# Tuning a minibinder against a DUF6908 protein

The target was a DUF6908 domain-containing protein from Gammaproteobacteria, or possibly one domain of it: MKTVFEKNYDLMVKLGIILEDNTVPSYRKSISSGVMDLVVERNELTDGFNDQKCIGFSIAHYFVQCGDLCSDPIMEILYYPDTNMVEAYSFEMSLPPMYEVVYPLPGKVNVKAKKSQNSFLHSWLNNLVAQGHGVKWEDRSAAA

The starting design was a 71-residue minibinder: GSMTLKEYKEKVKEQAEQLIKDFIEKTRKAAGRKPTRKELEAFEEYVKGYLDLKLMYIDILIKEEEEEEQQ

Computed backbone of the complex, before any changes:
Amino acid sequence: MKTVFEKNYDLMVKLGIILEDNTVPSYRKSISSGVMDLVVERNELTDGFNDQKCIGFSIAHYFVQCGDLCSDPIMEILYYPDTNMVEAYSFEMSLPPMYEVVYPLPGKVNVKAKKSQNSFLHSWLNNLVAQGHGVKWEDRSAAA
Amino acid sequence: GSMTLKEYKEKVKEQAEQLIKDFIEKTRKAAGRKPTRKELEAFEEYVKGYLDLKLMYIDILIKEEEEEEQQ
Repeated sequence: MKTVFEKNYDLMVKLGIILEDNTVPSYRKSISSGVMDLVVERNELTDGFNDQKCIGFSIAHYFVQCGDLCSDPIMEILYYPDTNMVEAYSFEMSLPPMYEVVYPLPGKVNVKAKKSQNSFLHSWLNNLVAQGHGVKWEDRSAAA
Repeated sequence: GSMTLKEYKEKVKEQAEQLIKDFIEKTRKAAGRKPTRKELEAFEEYVKGYLDLKLMYIDILIKEEEEEEQQ
């Protein structure tokens, strides 16, 4: 039986967020008609919990109407290539403000946030699949 | 202390109402008219999808809080 961390990894591969070569692109935007774009962006997060090698990235929806552009909601994700697992690192929304992090300090785990955020991530990724995300991607120009 | 989860849920719903109002006002300022029914319905559907996601997370948190109180 797969854990939620393994299930979320599988969904990330299905959506093209994690590529077959075990990488995450520095930036990608998935477009699906009638729903918000999905933005994936690799970041500079360091080693994961217990010195496991990991790749950090975010997934977010951007609000594009009637004001300043902001990411809302946004999750930071840790991807562990050696074990084909992902886990939530943090959740943030801007309106109203909410921020919660799974690993608030070195060696510390917010167990409640870990459970809730990984469960939510599973629901969000299934929602993205149902919305048709992961098919049409906007490629970033060479202006890295 | 801080805002309860149910209060967060209400704030998300209020955001939806405010986004609709802002869309109507911006259309009036930009185009000199109210949005058409089709434009308004499309924007309302977009806003609904956005807020349903945030409500989903808050509902997960509410469910977990209620389960802890019953133990």

All structures and outcomes here were computed, and none was tested experimentally.

The binder's second helix supplied most of the interface. Its Y46 and Y50 met the target's M36, while L53, M56, Y57 and I60 gathered around the target's helical F120. Binder K54 and E68 formed salt bridges with target D72 and K112, respectively. The first helix lay against the target loop carrying L95 and P96.

Each mutant was built from the best design so far and compared with it.

## 1. K54L and L61F

This mutant was a large predicted regression. Binder K54 had paired with target D72 and hydrogen-bonded to the target's L95 backbone, while binder L61 only grazed the surface. The mutant could not be placed reliably, leaving the cause unresolved.

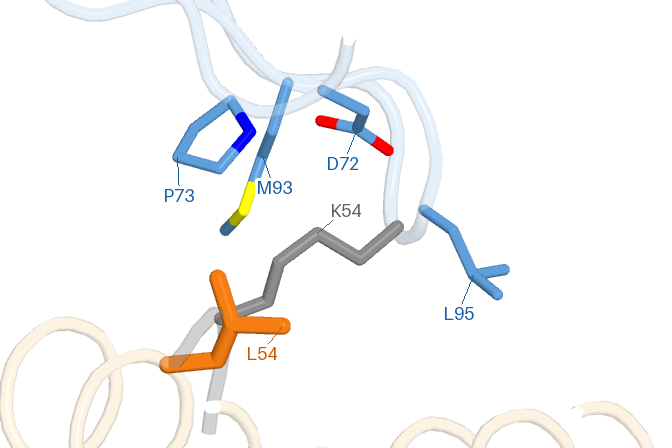
K54L near target D72, P73, M93 and L95, with the old side chain gray, the new one orange and target residues blue. Only one of the repeated predictions is pictured each time, with dashes for its possible hydrogen bonds; the text follows the consensus of the predictions, so the two can differ.

## 2. F23H and I60H

F23H with I60H appeared detrimental to predicted binding. Binder F23 had no lasting target contact, but I60 had rested on the target's S116 and F120. Histidine may suit that spot less than a compact hydrocarbon, though no dependable pose emerged.

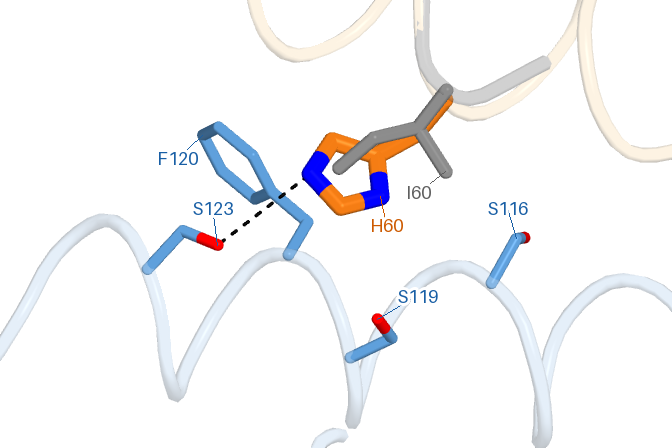
I60H beside target S116, S119, F120 and S123.

## 3. F43I and L61P

The predicted effect of F43I and L61P was much weaker binding. Neither original residue contributed much contact, and the mutant's placement was uncertain. Proline lacks a backbone NH and may have disrupted the second helix.

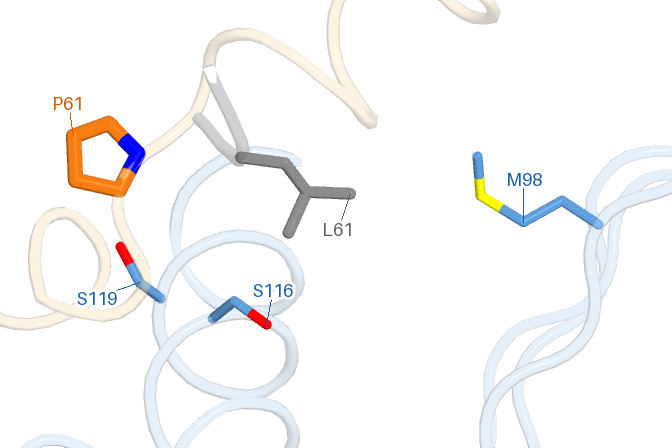
L61P, overlaid on the earlier design's pose, near target M98, S116 and S119.

## 4. Y57W and L61I

These changes were predicted to be highly unfavorable for binding. Binder Y57 had nestled among the target's F91, M98 and F120, where tryptophan might fit poorly. Without a trustworthy pose, this remained conjecture.

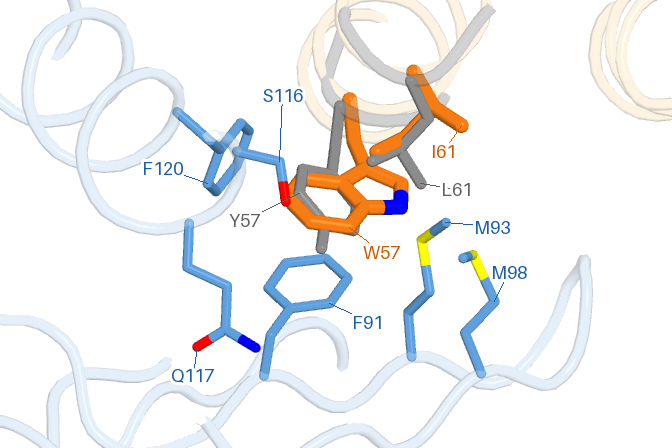
Y57W and L61I, with target F91, M93, M98, S116 and F120.

## 5. K11Y and I60E

When K11Y and I60E were introduced, predicted binding weakened sharply. Binder K11 had touched target P96. No convincing complex emerged, but putting glutamate against the target's nonpolar F120 was plausibly costly.

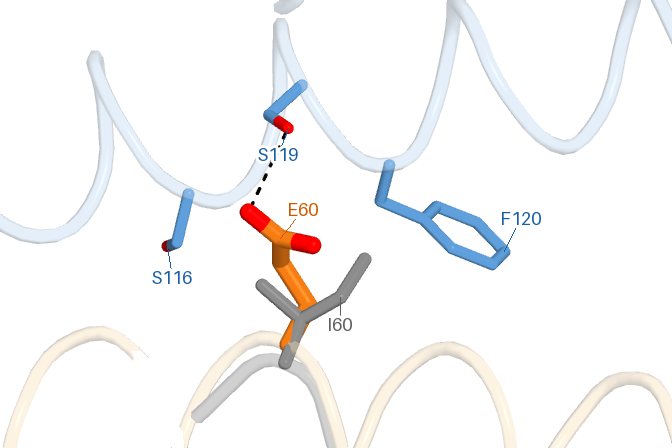
I60E near target S116, S119 and F120.

## 6. Y8L and Y57W

This pair marked a predicted step backward. Binder L8 kept target P96 but lost the tyrosine's contacts with M93, M98 and the P97 backbone. Binder W57 still met target F91 and F120 but missed M98. Thinner packing around that methionine may have contributed.

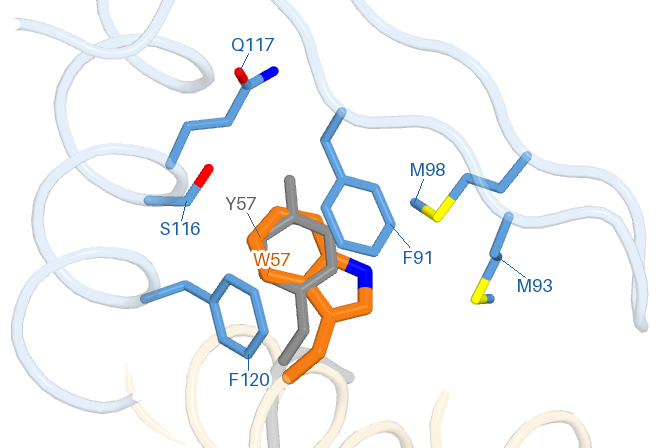
Y57W among target F91, M93, M98, S116 and F120.

## 7. K26R, K54P and I60F

Together these appeared very damaging to modelled binding, and no reliable pose was found. Binder K26 had not engaged the target steadily. Proline at 54 could have bent the main binding helix, and phenylalanine at 60 could have crowded target F120.

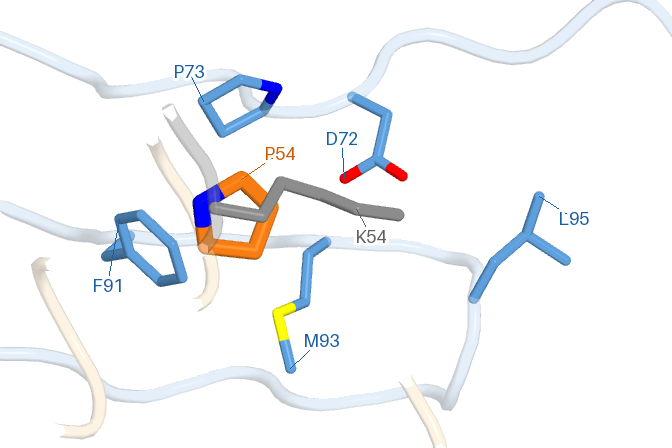
K54P near target D72, P73, F91, M93 and L95.

## 8. Y46F and L53W

The expected effect of Y46F and L53W was much weaker binding. Binder Y46 had covered target V35 and M36, while L53 fitted between target P73, F120 and W124. Tryptophan was perhaps too large there, although the mutant's position remained unclear.

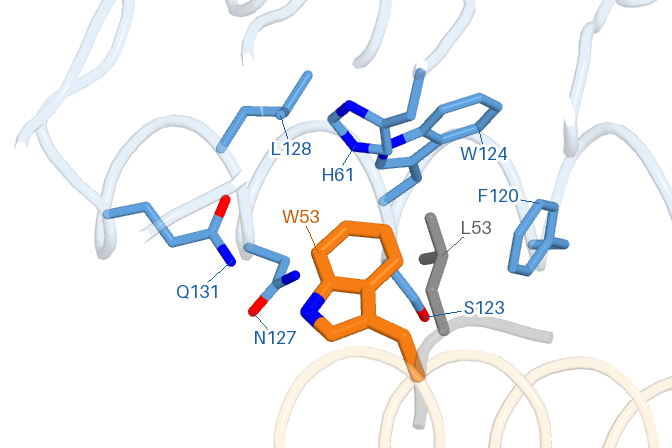
L53W, superimposed on the earlier design's pose, near target H61, F120, W124 and N127.

## 9. Y50N, M56V and I60W

This trio was unfavorable for predicted binding. Binder N50 hydrogen-bonded to the target's D72 backbone but no longer reached F63. Binder V56 lost target S123, and W60 lost target F120. The loss of packing on aromatic rings was a plausible cause.

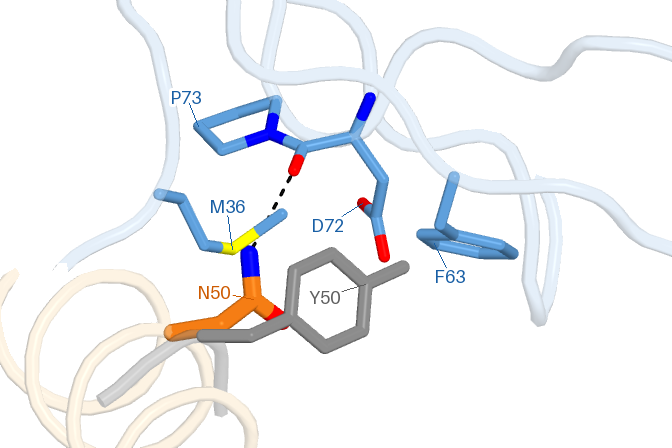
Y50N with target M36, F63, D72 and P73.

## 10. F43L and Y50W

With F43L and Y50W introduced, computed binding was essentially unchanged. Position 43 still lacked a steady contact. Binder W50 retained the tyrosine's packing, added target L95 and hydrogen-bonded to the target's D72 backbone. Either large ring seemed acceptable, and the starting design stayed.

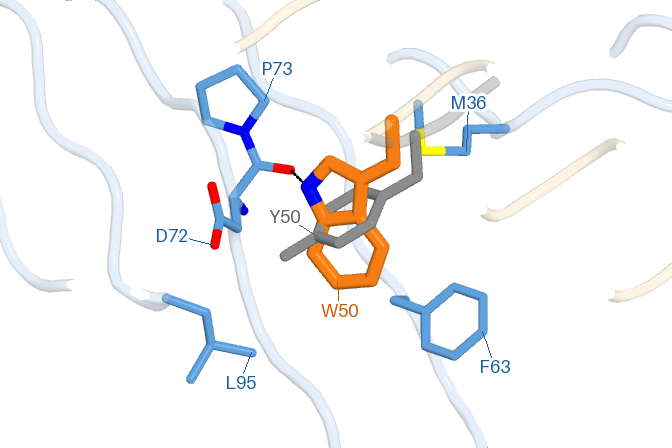
Y50W among target M36, F63, D72, P73 and L95.

## 11. K26R, K38E and E64Q

This mutant was a predicted improvement and became the best design so far. Positions 26 and 38 had no steady target contacts before or after. Binder E64 had rested on target S116, whereas Q64 packed against target K112 and hydrogen-bonded to its backbone. Unlike glutamate, glutamine can donate such a bond, which may have helped.

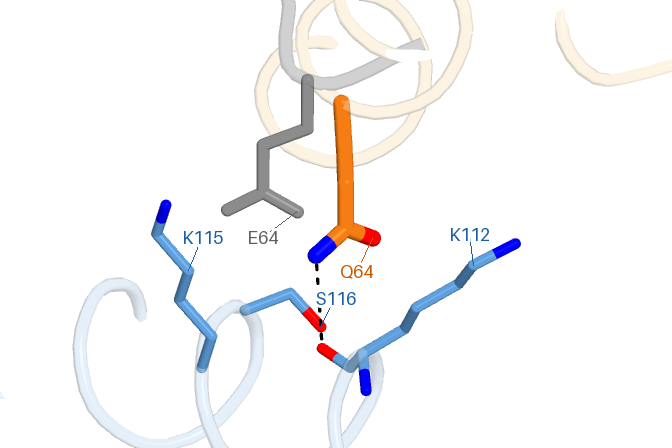
E64Q beside target K112, K115 and S116.

## 12. Y8R and Q64E

Y8R with Q64E appeared strongly detrimental to predicted binding. Binder R8 kept the hydrogen bond to the target's P97 backbone but lost M93. Restoring binder E64 removed the bond to target K112. This fitted a preference for glutamine without isolating it.

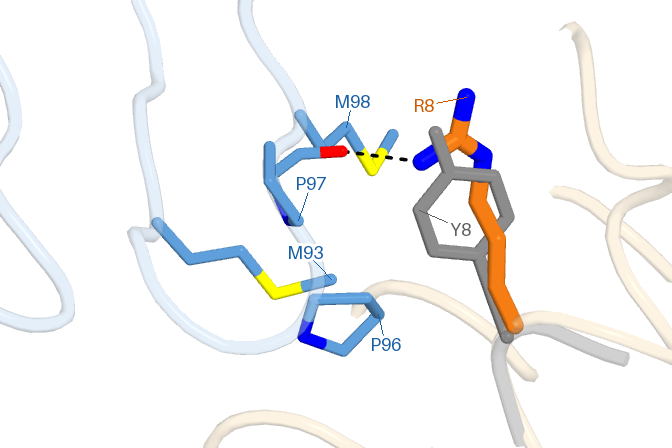
Y8R near target M93, P96, P97 and M98.

## 13. V12I and Y46I

The predicted effect of V12I and Y46I was stronger binding, and both were carried forward. The longer I12 reached target M93 as well as P96, perhaps filling a nonpolar gap. Binder I46 kept target M36 but lost V35, while binder I58 switched from target M93 to M98.

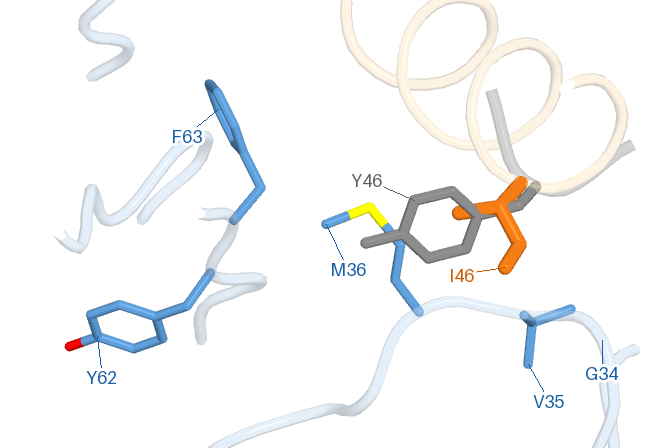
Y46I near target G34, V35, M36 and F63.

## 14. Q15R and A31K

These changes were neutral for predicted binding and were not kept. Binder Q15 had only brushed target F63 and L95, whereas R15 packed on L95 and hydrogen-bonded to target Q65. Position 31 stayed out of steady contact. Losses elsewhere, including a bond from binder Y57 to target E100, may have offset the gain.

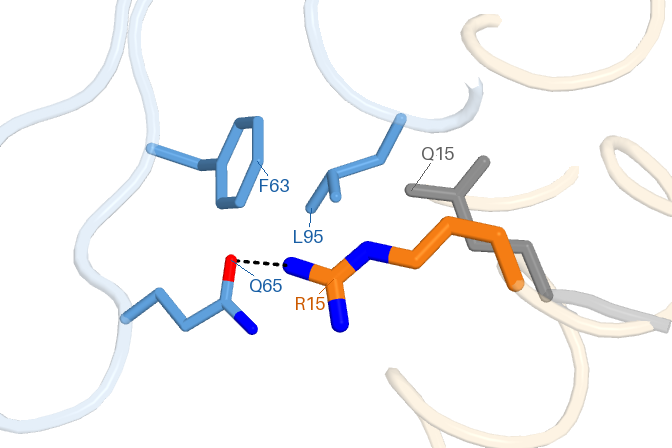
Q15R with target F63, Q65 and L95.

## 15. E45K and K54L

When E45K and K54L were introduced, predicted binding improved, and both were kept. Binder K45 just grazed target G34, which glutamate had not steadily reached. Binder L54 gave up the salt bridge to target D72 and the bond to the L95 backbone but still packed on P73 and M93. Leucine may suit those nonpolar neighbors because it buries no charge. Mutant 1's setback therefore probably reflected L61F or the earlier background.

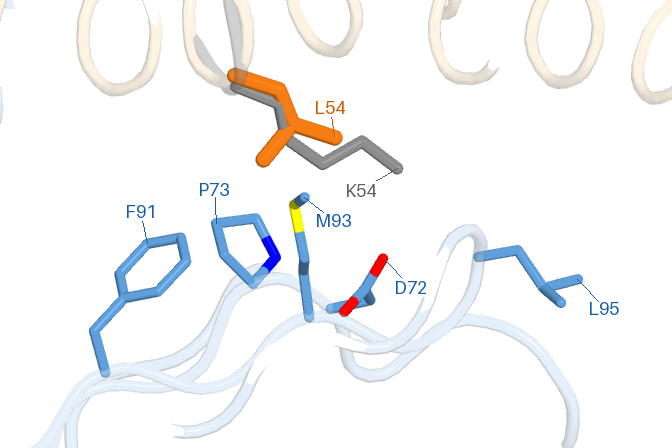
K54L among target D72, P73, F91, M93 and L95.

## 16. K45N and L54Y

This pair brought a steep predicted regression. Binder N45 still only skimmed target G34. Binder Y54 kept target P73 and M93 and added a hydrogen bond to D72. These contacts did not explain the decline, though the ring may have been too bulky.

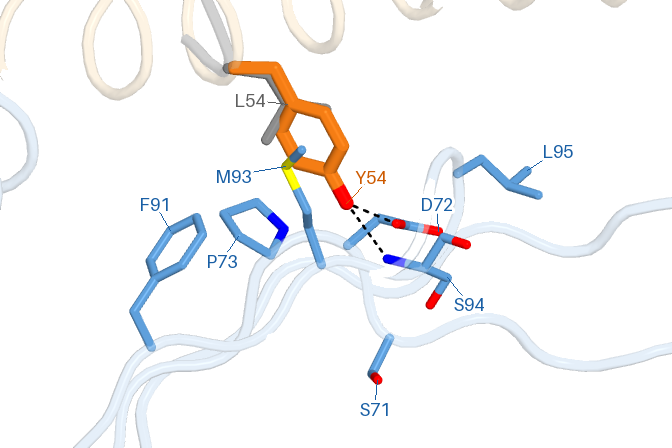
L54Y near target D72, P73, F91, M93 and L95.

## 17. Y8A and L19Y

Y8A with L19Y appeared beneficial to predicted binding, and both were adopted. Binder A8 surrendered nearly all of the tyrosine's contacts. Binder Y19 kept target F63 and added packing and a hydrogen bond with Q65, while binder R26 now reached target V64. Those gains may have outweighed the loss, so Y8 was evidently dispensable in this setting.

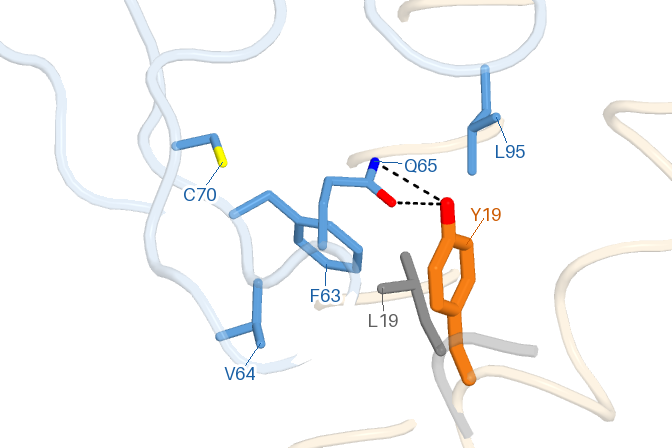
L19Y beside target F63, V64, Q65 and L95.

## 18. L5F and L53M

The computed effect of L5F and L53M was weaker binding. Position 5 only brushed target M98 either way. Binder M53 kept target P73 and W124 but traded F120 for H61, suggesting that leucine fitted this cluster better.

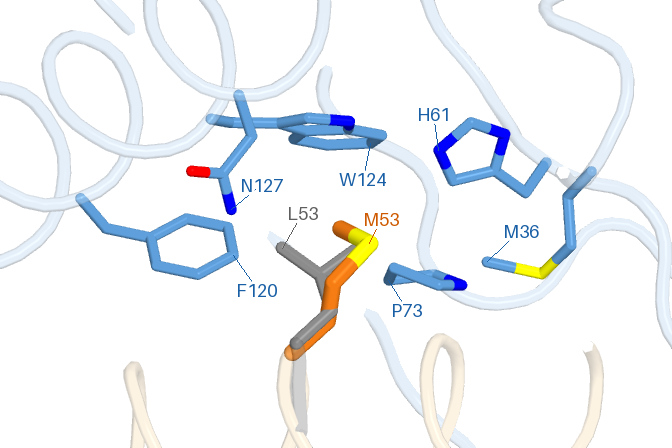
L53M among target M36, H61, P73, F120 and W124.

## The final design

Mutant 17 was the overall best, with a confidently modelled interface and far better predicted binding than the start: GSMTLKEAKEKIKEQAEQYIKDFIERTRKAAGRKPTREELEAFEKIVKGYLDLLLMYIDILIKQEEEEEQQ

It carried Y8A, V12I, L19Y, K26R, K38E, E45K, Y46I, K54L and E64Q.

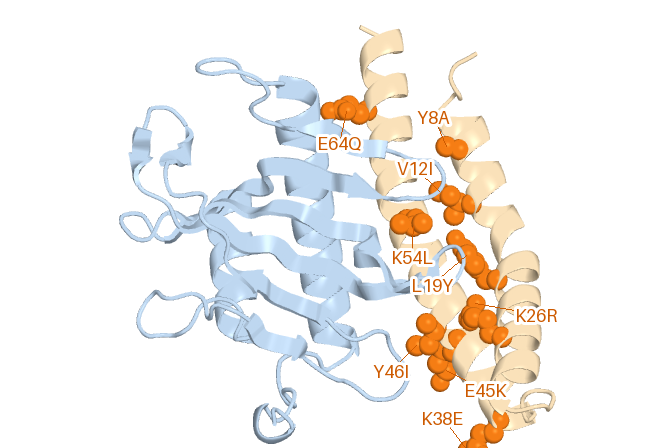
The final complex, with the target pale blue, the binder pale orange and side chains that differ from the start as orange spheres.

## What this target wants

The predictions favor a largely nonpolar face on the binder's second helix. Leucines at 53 and 54 cover target P73, while L53, M56, Y57 and I60 surround target F120. Isoleucines at 12 and 46 suit the target's P96 and M36, respectively, and position 50 appears to need a large aromatic ring against target F63.

Around that core, the models favor hydrogen bonding from binder Y19 to target Q65 and from binder Q64 to the target's K112 backbone, with binder E68 pairing with that lysine's charge.

They argue against proline in the second helix, bulkier rings at 53, 54, 57 or 60, and polar side chains at 60. Every mutant altering L61 also fared badly in the predictions. Because changes always came in groups, these preferences remain inferences, and an added hydrogen bond did not guarantee better predicted binding.